# Design review: a helical minibinder against a cyanobacterial DEP domain-containing protein

The target is a DEP domain-containing protein from Cyanobacteriota, and the sequence used may be one domain of it: MTRPDHMVIDRKVEVVAVAYLNLNIRYSEAEALVSAWHKQYPQYDYQTLVQWILAGDVTYVDGQLKLAAYATSEDLKQLVIQMRSAAGVSIKDRRHNLTTYRKCFVGSEAVQWLMGNLGLTLDEAVRVGQRLLKRGIIHHVVDEQDFKNDYLFYRFYADE

The starting design is a 64-residue minibinder: ESKEEQYERLKFVAKILFDVLDKSNMPEEKREELKKELKKMVKERSDKKEMVALAQEIFKEARQ

Predicted complex (target, then binder):
């Protein structure tokens, strides 16, 4: 009686399939593109690359896969340190109508800060803010809104 | 991307996933079940989001 033949499934195969479905690339190029991209980010596993593609943080430009600004966990960690610093976004108690919201910042002010301090476009800044929200770093103070360039209050979970 | 181009991508990814299933150590009954679901998605020209979700399930199961 023979054992069923099987092999450890290559985690790269998943990234290639997801990239092929979500990006306008050919399959024959996809493995080489994923391999080259992973060599740029060897500290991140293939599941992370999958999540970046699904989040819309990867594009195919000039024959390469390019990662959006501040998409890596390390970049976001450094960004959060800057945002919470004395030169960062204004985090304070804020009164709106009859409610006081503790230790919050304003979405439009965060967008302006991101654009001014990091040179991001408006669209890039809004995407960075939404990435912070989707990764559970910030939230809308009453959990009713995505991150927007608007007069909306957000709070770092670190301040809860 | 046209609907026909999306359909070609679904067919090709289904072929990849058939190969993943054949190389996995999943029980044969489970592999056949997932293959039938893949064929259905391609035949029905399912949205790519549904194929991505099934692909992720297949890869997760194949790693166990």
């Amino acid at each position: 009686m023979t054992r069923p033949d099987h092999m450890v499934i290559d985690r790269k195969v998943e990234v290639v399939a997801v990239a092929y479905l979500n990006l306008n690339i050919r399959y024959s190029e996809a493995e080489a593109l994923v391999s080259a991209w992973h060599k740029q980010y060897p500290q991140y596993d293939y599941q992370t690359l999958v999540q970046w593609i699904l989040a819309g943080d990867v594009t195919y430009v000039d024959g390469q896969l390019k990662l959006a600004a501040y998409a890596t966990s390390e970049d976001l960690k450094q960004l959060v340190i800057q945002m919470r610093s004395a030169a960062g976004v204004s985090i304070k108690d804020r009164r709106h109508n009859l409610t006081t919201y503790r230790k919050c910042f304003v979405g439009s002010e965060a967008v302006q800060w991101l654009m001014g301090n990091l040179g991001l476009t408006l669209d890039e800044a809004v995407r960075v803010g939404q990435r912070l929200l989707k990764r559970g770093i910030i939230h809308h103070v009453v959990d009713e809104q995505d991150f927007k360039n608007d007069y909306l209050f957000y709070r770092f979970y670190a301040d809860e | 991307e046209s609907k026909e181009e999306q359909y070609e991508r679904l067919k090709f990814v289904a072929k990849i996933l058939f190969d993943v299933l054949d190389k996995s150590n999943m029980p044969e009954e489970k592999r056949e079940e997932l293959k039938k679901e893949l064929k259905k998605m391609v035949k029905e020209r399912s949205d790519k989001k549904e194929m991505v979700a099934l692909a992720q399930e297949i890869f997760k199961e194949a790693r166990q």

The binder meets the target mainly through its first and third helices. On helix 1, Arg9 hydrogen-bonds to the backbone of target Tyr20 and Ile25, while Phe12, Val13 and Ile16 cover a patch formed by target Tyr20, Leu21 and Tyr27. Binder Lys23 and Asn25 lie against target Met7 and His6, respectively. On helix 3, Met51 and Val52 meet target Leu21, Phe59 rests on target Ile9, Val13 and Glu14, and Arg63 sits by target Arg11 and Glu14.

Every structure and binding outcome here comes from computational prediction, with nothing measured. Each mutant is built on the running best and compared with it.

## The two contact helices and their surroundings

The first mutant, L10V with V13I, gives a large predicted loss. In the starting design, binder Leu10 grazes target Leu21, and binder Val13 sits against target Tyr20 and Leu21. The mutant cannot be placed on the target with confidence. The longer isoleucine may crowd that patch, or valine at position 10 may weaken the helix, but the two effects cannot be separated.

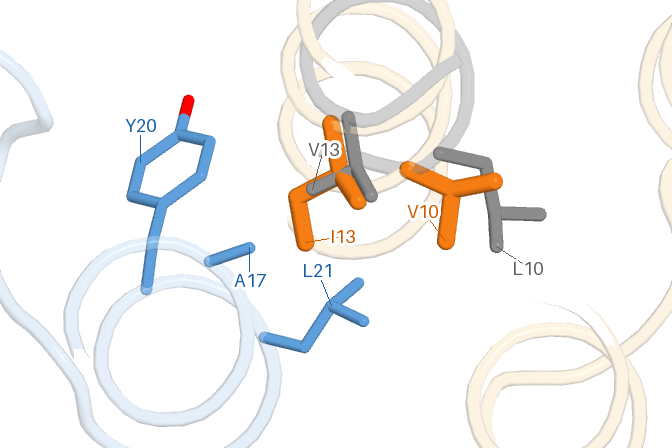
V13I and L10V, laid onto the earlier pose near target Ala17, Tyr20 and Leu21, with old side chains gray, new ones orange and target residues blue. These views use one predicted model apiece and draw its polar contacts as dashes; the text counts only contacts that most of the models share.

Q56E with A62E also produces a large predicted loss. On helix 3, Gln56 lightly touches target Glu14, Val50, Gln51 and Leu54, and Ala62 lies on target Ile9. No reliable pose emerges for the mutant. Both edits bring negative charge near nonpolar side chains, where shedding water is costly, and binder Glu56 might also repel target Glu14.

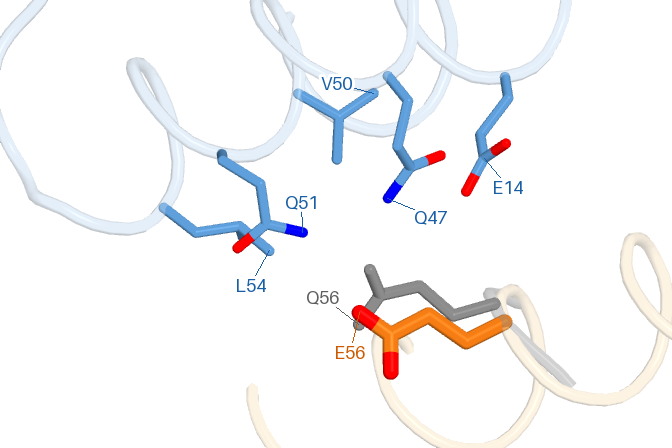
Q56E, laid onto the earlier pose, with target Glu14, Gln47, Val50, Gln51 and Leu54.

Pairing N25Y with Q56E leads to another large predicted loss. The binder's loop residue Asn25, which rests on target His6, becomes a bulky aromatic, and the binding mode is again unresolved. Sharing Q56E with the previous mutant casts suspicion on an acid at that position, although the edit is never tested alone.

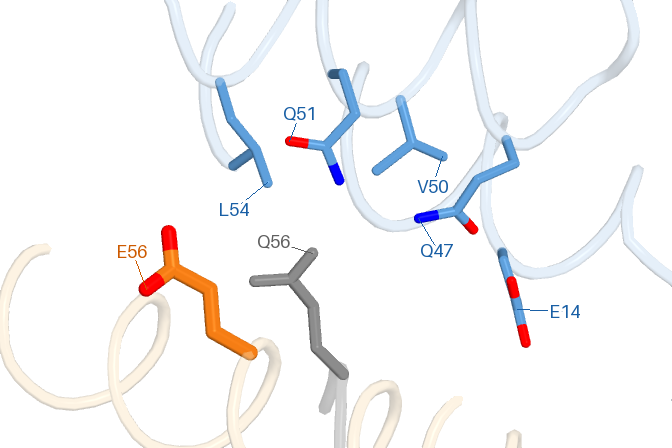
Q56E among target Glu14, Gln47, Val50, Gln51 and Leu54.

For R9L with R63D, the predicted loss is large. Leucine cannot make the side-chain hydrogen bonds that binder Arg9 offers the target backbone. At binder position 63, aspartate removes the like-charge pairing with target Arg11, but replaces a salt bridge to target Glu14 with possible repulsion. With no dependable pose, either edit could be responsible.

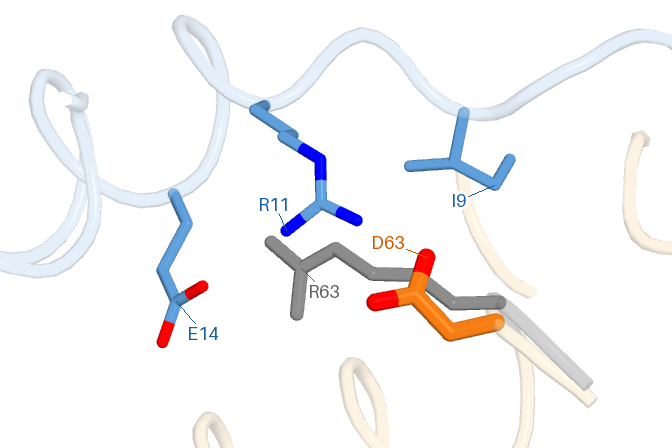
R63D, laid onto the earlier pose, beside target Ile9, Arg11 and Glu14.

E1N with R9E leaves predicted binding about unchanged. Binder residue 1 gives up only a faint touch on target Asn24. Binder Glu9 lacks the arginine's hydrogen bond to target Ile25, but it hydrogen-bonds to target Tyr20, lies against Tyr20 and Tyr27, and forms a salt bridge with Arg26. The pose shifts, bringing binder Leu10 onto target Tyr20 and taking binder Phe12 off it. The new interactions seem to offset those lost, and the starting design remains the running best.

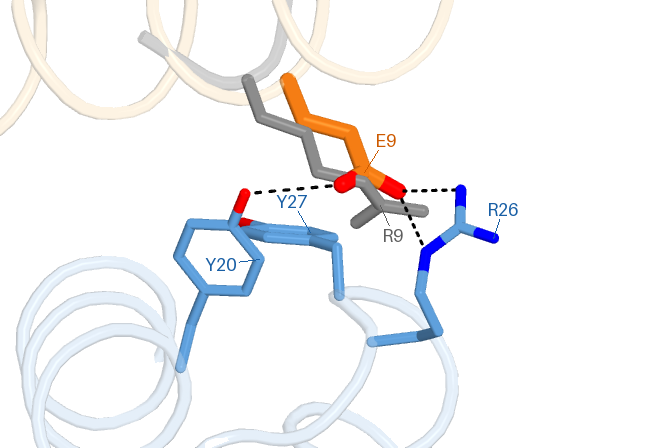
R9E with target Tyr20, Arg26 and Tyr27, the old binder laid onto the new pose.

## Around target Leu21 and the N-terminal segment

A predicted loss follows from N25V with V52M. Binder residue 25 moves its contact from target His6 to Met7. Binder Met52 keeps the valine's contacts with target Leu21 and Leu54 and reaches Val18, while binder Lys48 settles against target Leu21. The added contacts do not explain the loss, though a flexible methionine may cost more to hold in place than a compact valine.

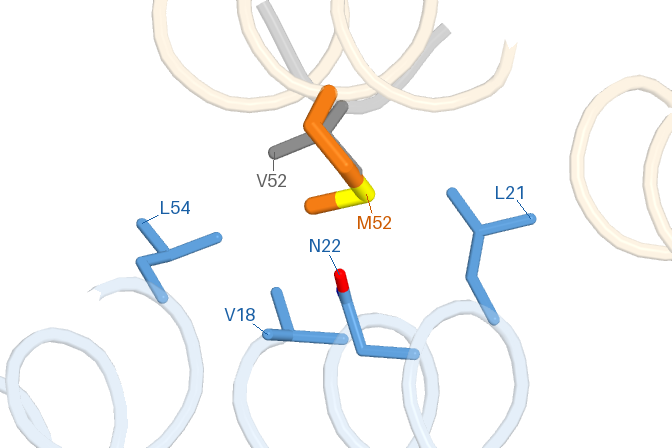
V52M with target Val18, Leu21, Asn22 and Leu54.

S24Q and K48L together bring a large predicted loss. Both binder positions are peripheral: Ser24 brushes target Asp5 and His6, and Lys48 brushes target Leu21 and Asn22. The mutant has no trustworthy pose, and such light contacts offer little explanation.

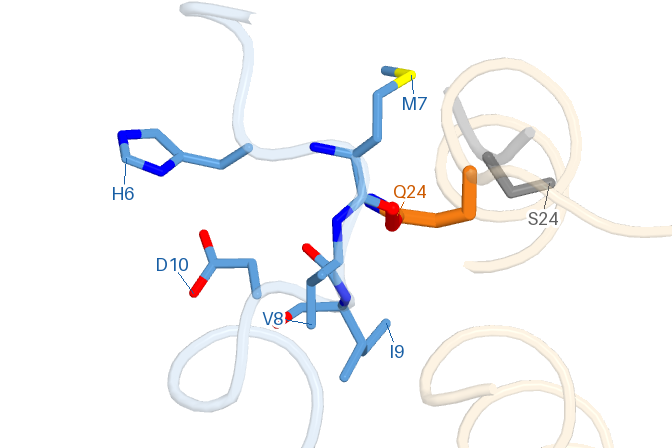
S24Q near target His6, Met7, Val8, Ile9 and Asp10.

A55T with R63F yields a predicted gain. Binder Ala55 has no steady contact with the target, whereas Thr55 just reaches target Glu14, Ala17, Val18 and Leu21. Binder Phe63 gives up the salt bridge to target Glu14 and lies against target Ile9, Asp10 and Arg11, while binder Lys23 gains contact with target Ile9. An uncharged ring plausibly suits this spot because it covers nonpolar surface without repelling the target's arginine, though the threonine may contribute too. Both edits carry forward into the new running best.

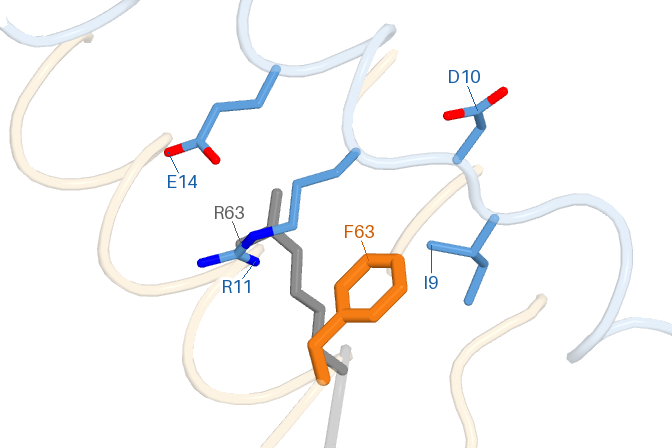
R63F with target Ile9, Asp10, Arg11 and Glu14.

## The target's tyrosines and the helix bearing Glu14

Combining E1N with F59E causes a large predicted loss. In the running best, binder Phe59 lies on target Val13 and Glu14 and has a backbone hydrogen bond with target Arg11. The mutant cannot be positioned reliably. E1N was part of a neutral mutant earlier, so F59E is the likelier cause: it removes a broad nonpolar face and puts an acid beside target Glu14.

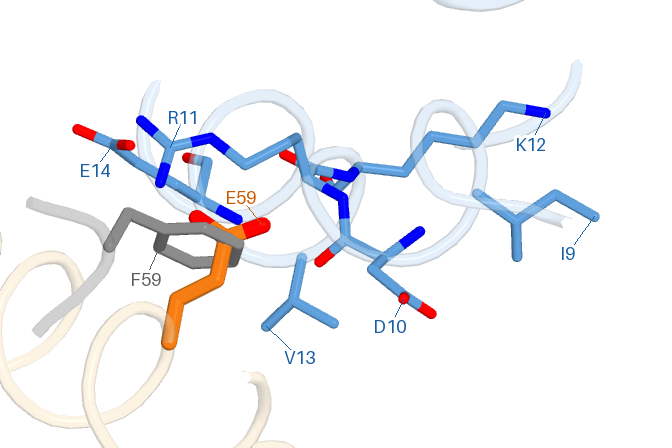
F59E with target Ile9, Asp10, Arg11, Lys12, Val13 and Glu14.

R9Y with S24L comes out as a large predicted loss. Binder Arg9 now hydrogen-bonds to target Asn24 as well as the backbone of Tyr20 and Ile25, and Tyr9 trades these bonds for packing on target Tyr20 and Tyr27. Binder Leu24 rests on target Met7, where the serine only grazed target Ile9. The pose shifts, and binder Phe12 and Ile16 leave target Tyr20 and Tyr27, respectively. New contacts elsewhere apparently do not compensate.

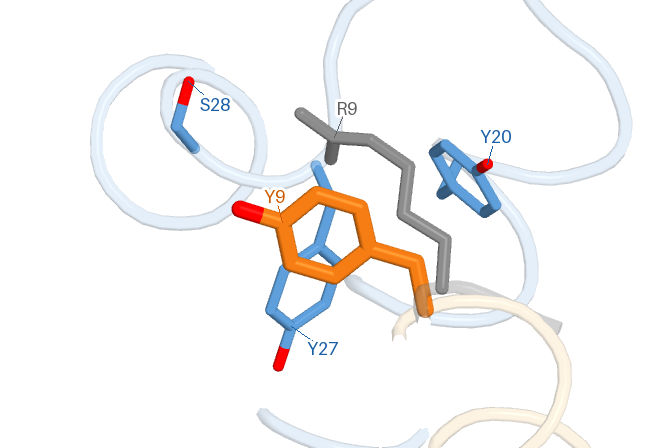
R9Y with target Tyr20, Tyr27 and Ser28, the old binder laid onto the new pose.

Although R9K and F59L are conservative edits, they give a large predicted loss. No credible pose is found. Lysine keeps the charge at binder position 9 but lacks the forked guanidinium group that can bridge several acceptors. Leucine keeps position 59 nonpolar but offers target Val13 and Glu14 less surface than a ring. Shape may matter at either site.

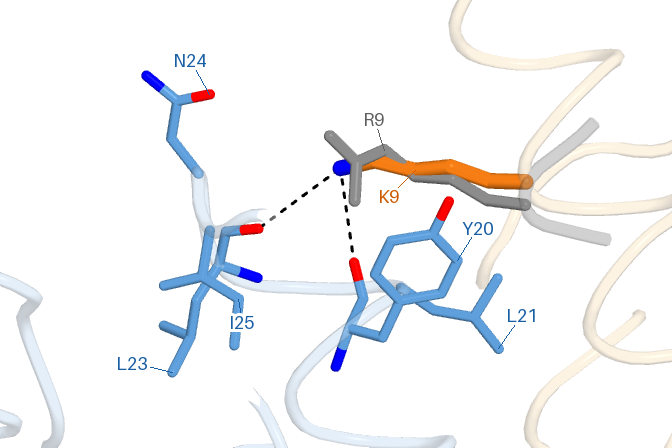
R9K with target Tyr20, Leu21, Leu23, Asn24 and Ile25.

With F12V and V52I, the result is a predicted gain. Binder Val12 touches target Tyr20 and Tyr27 just as the phenylalanine did, and binder Ile52 keeps target Leu21 and Leu54. Since the partners are the same, the contacts do not explain the gain. Isoleucine may fill the space by the leucines more snugly, or valine may sit more easily against the tyrosines. This mutant becomes the running best, carrying both edits forward.

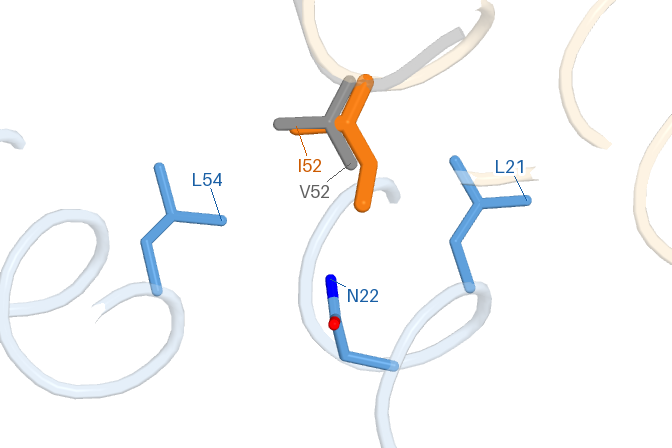
V52I with target Leu21, Asn22 and Leu54.

D22V with M51Y results in a large predicted loss. Binder Asp22 lightly touches target Arg3, and binder Met51 lies against target Leu21. The mutant's placement is uncertain. Valine removes a possible charge attraction, and a rigid tyrosine may fit poorly where methionine can bend.

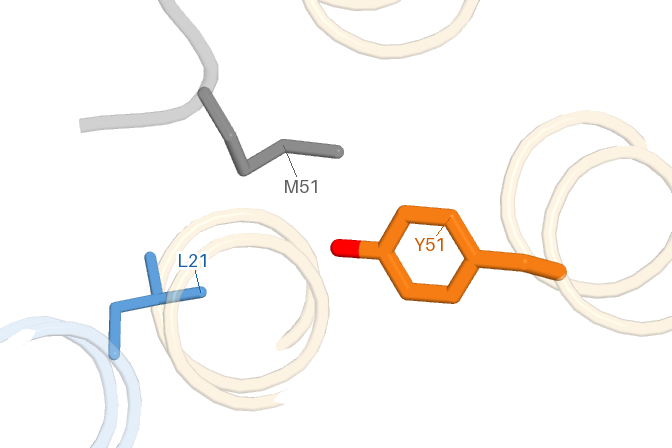
M51Y, laid onto the earlier pose, beside target Leu21.

The predicted loss from R9L with F59N is large as well. The binder adopts a different pose. Its Leu9 lies on target Ala17, Tyr20 and Tyr27 without the arginine's hydrogen bonds. Its Asn59 leaves target Val13 and Glu14 for Leu54, hydrogen-bonding to that residue's backbone. Changing both helices at once probably removes too much of what holds the earlier arrangement.

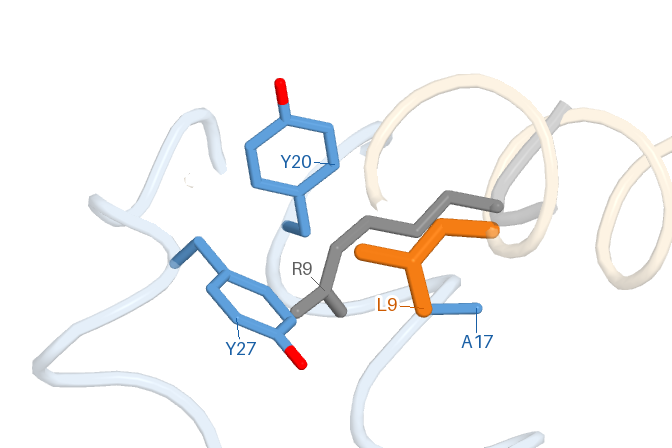
R9L with target Ala17, Tyr20 and Tyr27, the old binder laid onto the new pose.

Q56M with F59Y registers a predicted loss. Binder Met56 packs against target Val50 and Leu54, which the glutamine only skimmed. Binder Tyr59 keeps target Val13 and Glu14, adds Ile9, and hydrogen-bonds to the backbone of Asp10. The richer contacts leave the loss unexplained, though the cost of taking the tyrosine hydroxyl out of water is one possibility.

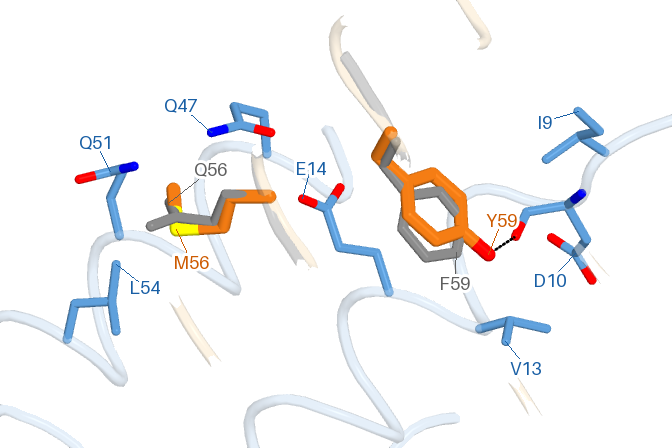
F59Y and Q56M with target Ile9, Asp10, Val13, Glu14, Gln47, Gln51 and Leu54.

R9M with I52H amounts to a predicted loss. Binder Met9 lies on target Tyr20 and Tyr27 but lacks the arginine's hydrogen bonds. Binder His52 leaves target Leu21 and Leu54 to hydrogen-bond with Asn22. As the pose shifts, binder Val12 loses both target tyrosines and binder Ile16 loses Tyr27. The new contacts seem a poor exchange for that nonpolar packing.

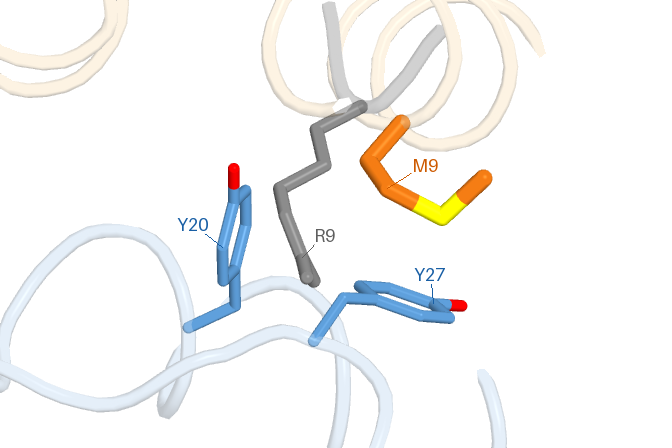
R9M with target Tyr20 and Tyr27, the old binder laid onto the new pose.

## What this target wants from a binder

The best design carries F12V, V52I, A55T and R63F, with a confidently modelled interface and a large predicted gain over the start.

Its sequence is: ESKEEQYERLKVVAKILFDVLDKSNMPEEKREELKKELKKMVKERSDKKEMIALTQEIFKEAFQ

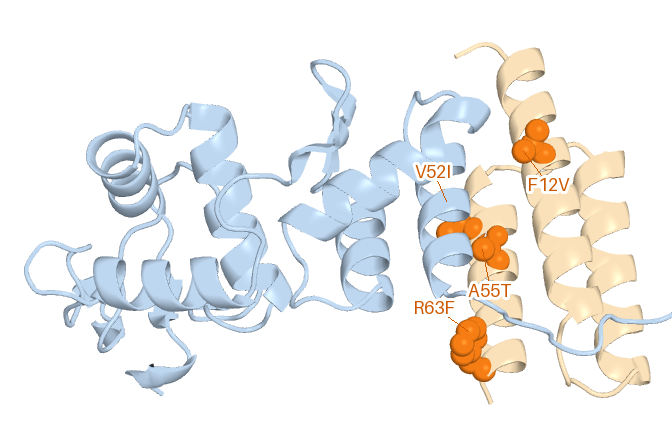
The whole final complex, with the target pale blue, the binder pale orange and side chains that differ from the start as orange spheres.

Because all edits came in pairs, the preferences at single positions remain inferences. On binder helix 1, the predictions favor Arg9, which hydrogen-bonds to target Tyr20, Asn24 and Ile25. Glutamate is a possible alternative, reaching target Arg26 in a shifted pose, whereas every mutant with leucine, methionine, tyrosine or lysine there shows a predicted loss. Aliphatic Val12, Val13 and Ile16 cover the patch of target Tyr20, Leu21 and Tyr27, and binder Lys23 lies along target Met7 and Ile9.

On binder helix 3, the predictions favor flexible Met51 against target Leu21, branched nonpolar Ile52 against target Leu21 and Leu54, and a small threonine at 55. They also favor phenylalanine at 59, over target Val13 and Glu14, and at 63, over target Ile9 and Arg11. No mutant that replaces Phe59 matches its running best.

The predictions argue against acids at binder positions 56, 59, 62 and 63, around target Ile9 and Glu14, and against tyrosine at 51 or methionine or histidine at 52. They give no support to enlarging binder loop residues 24 and 25, or to adding contacts at the expense of the existing packing on the target's tyrosines and leucines.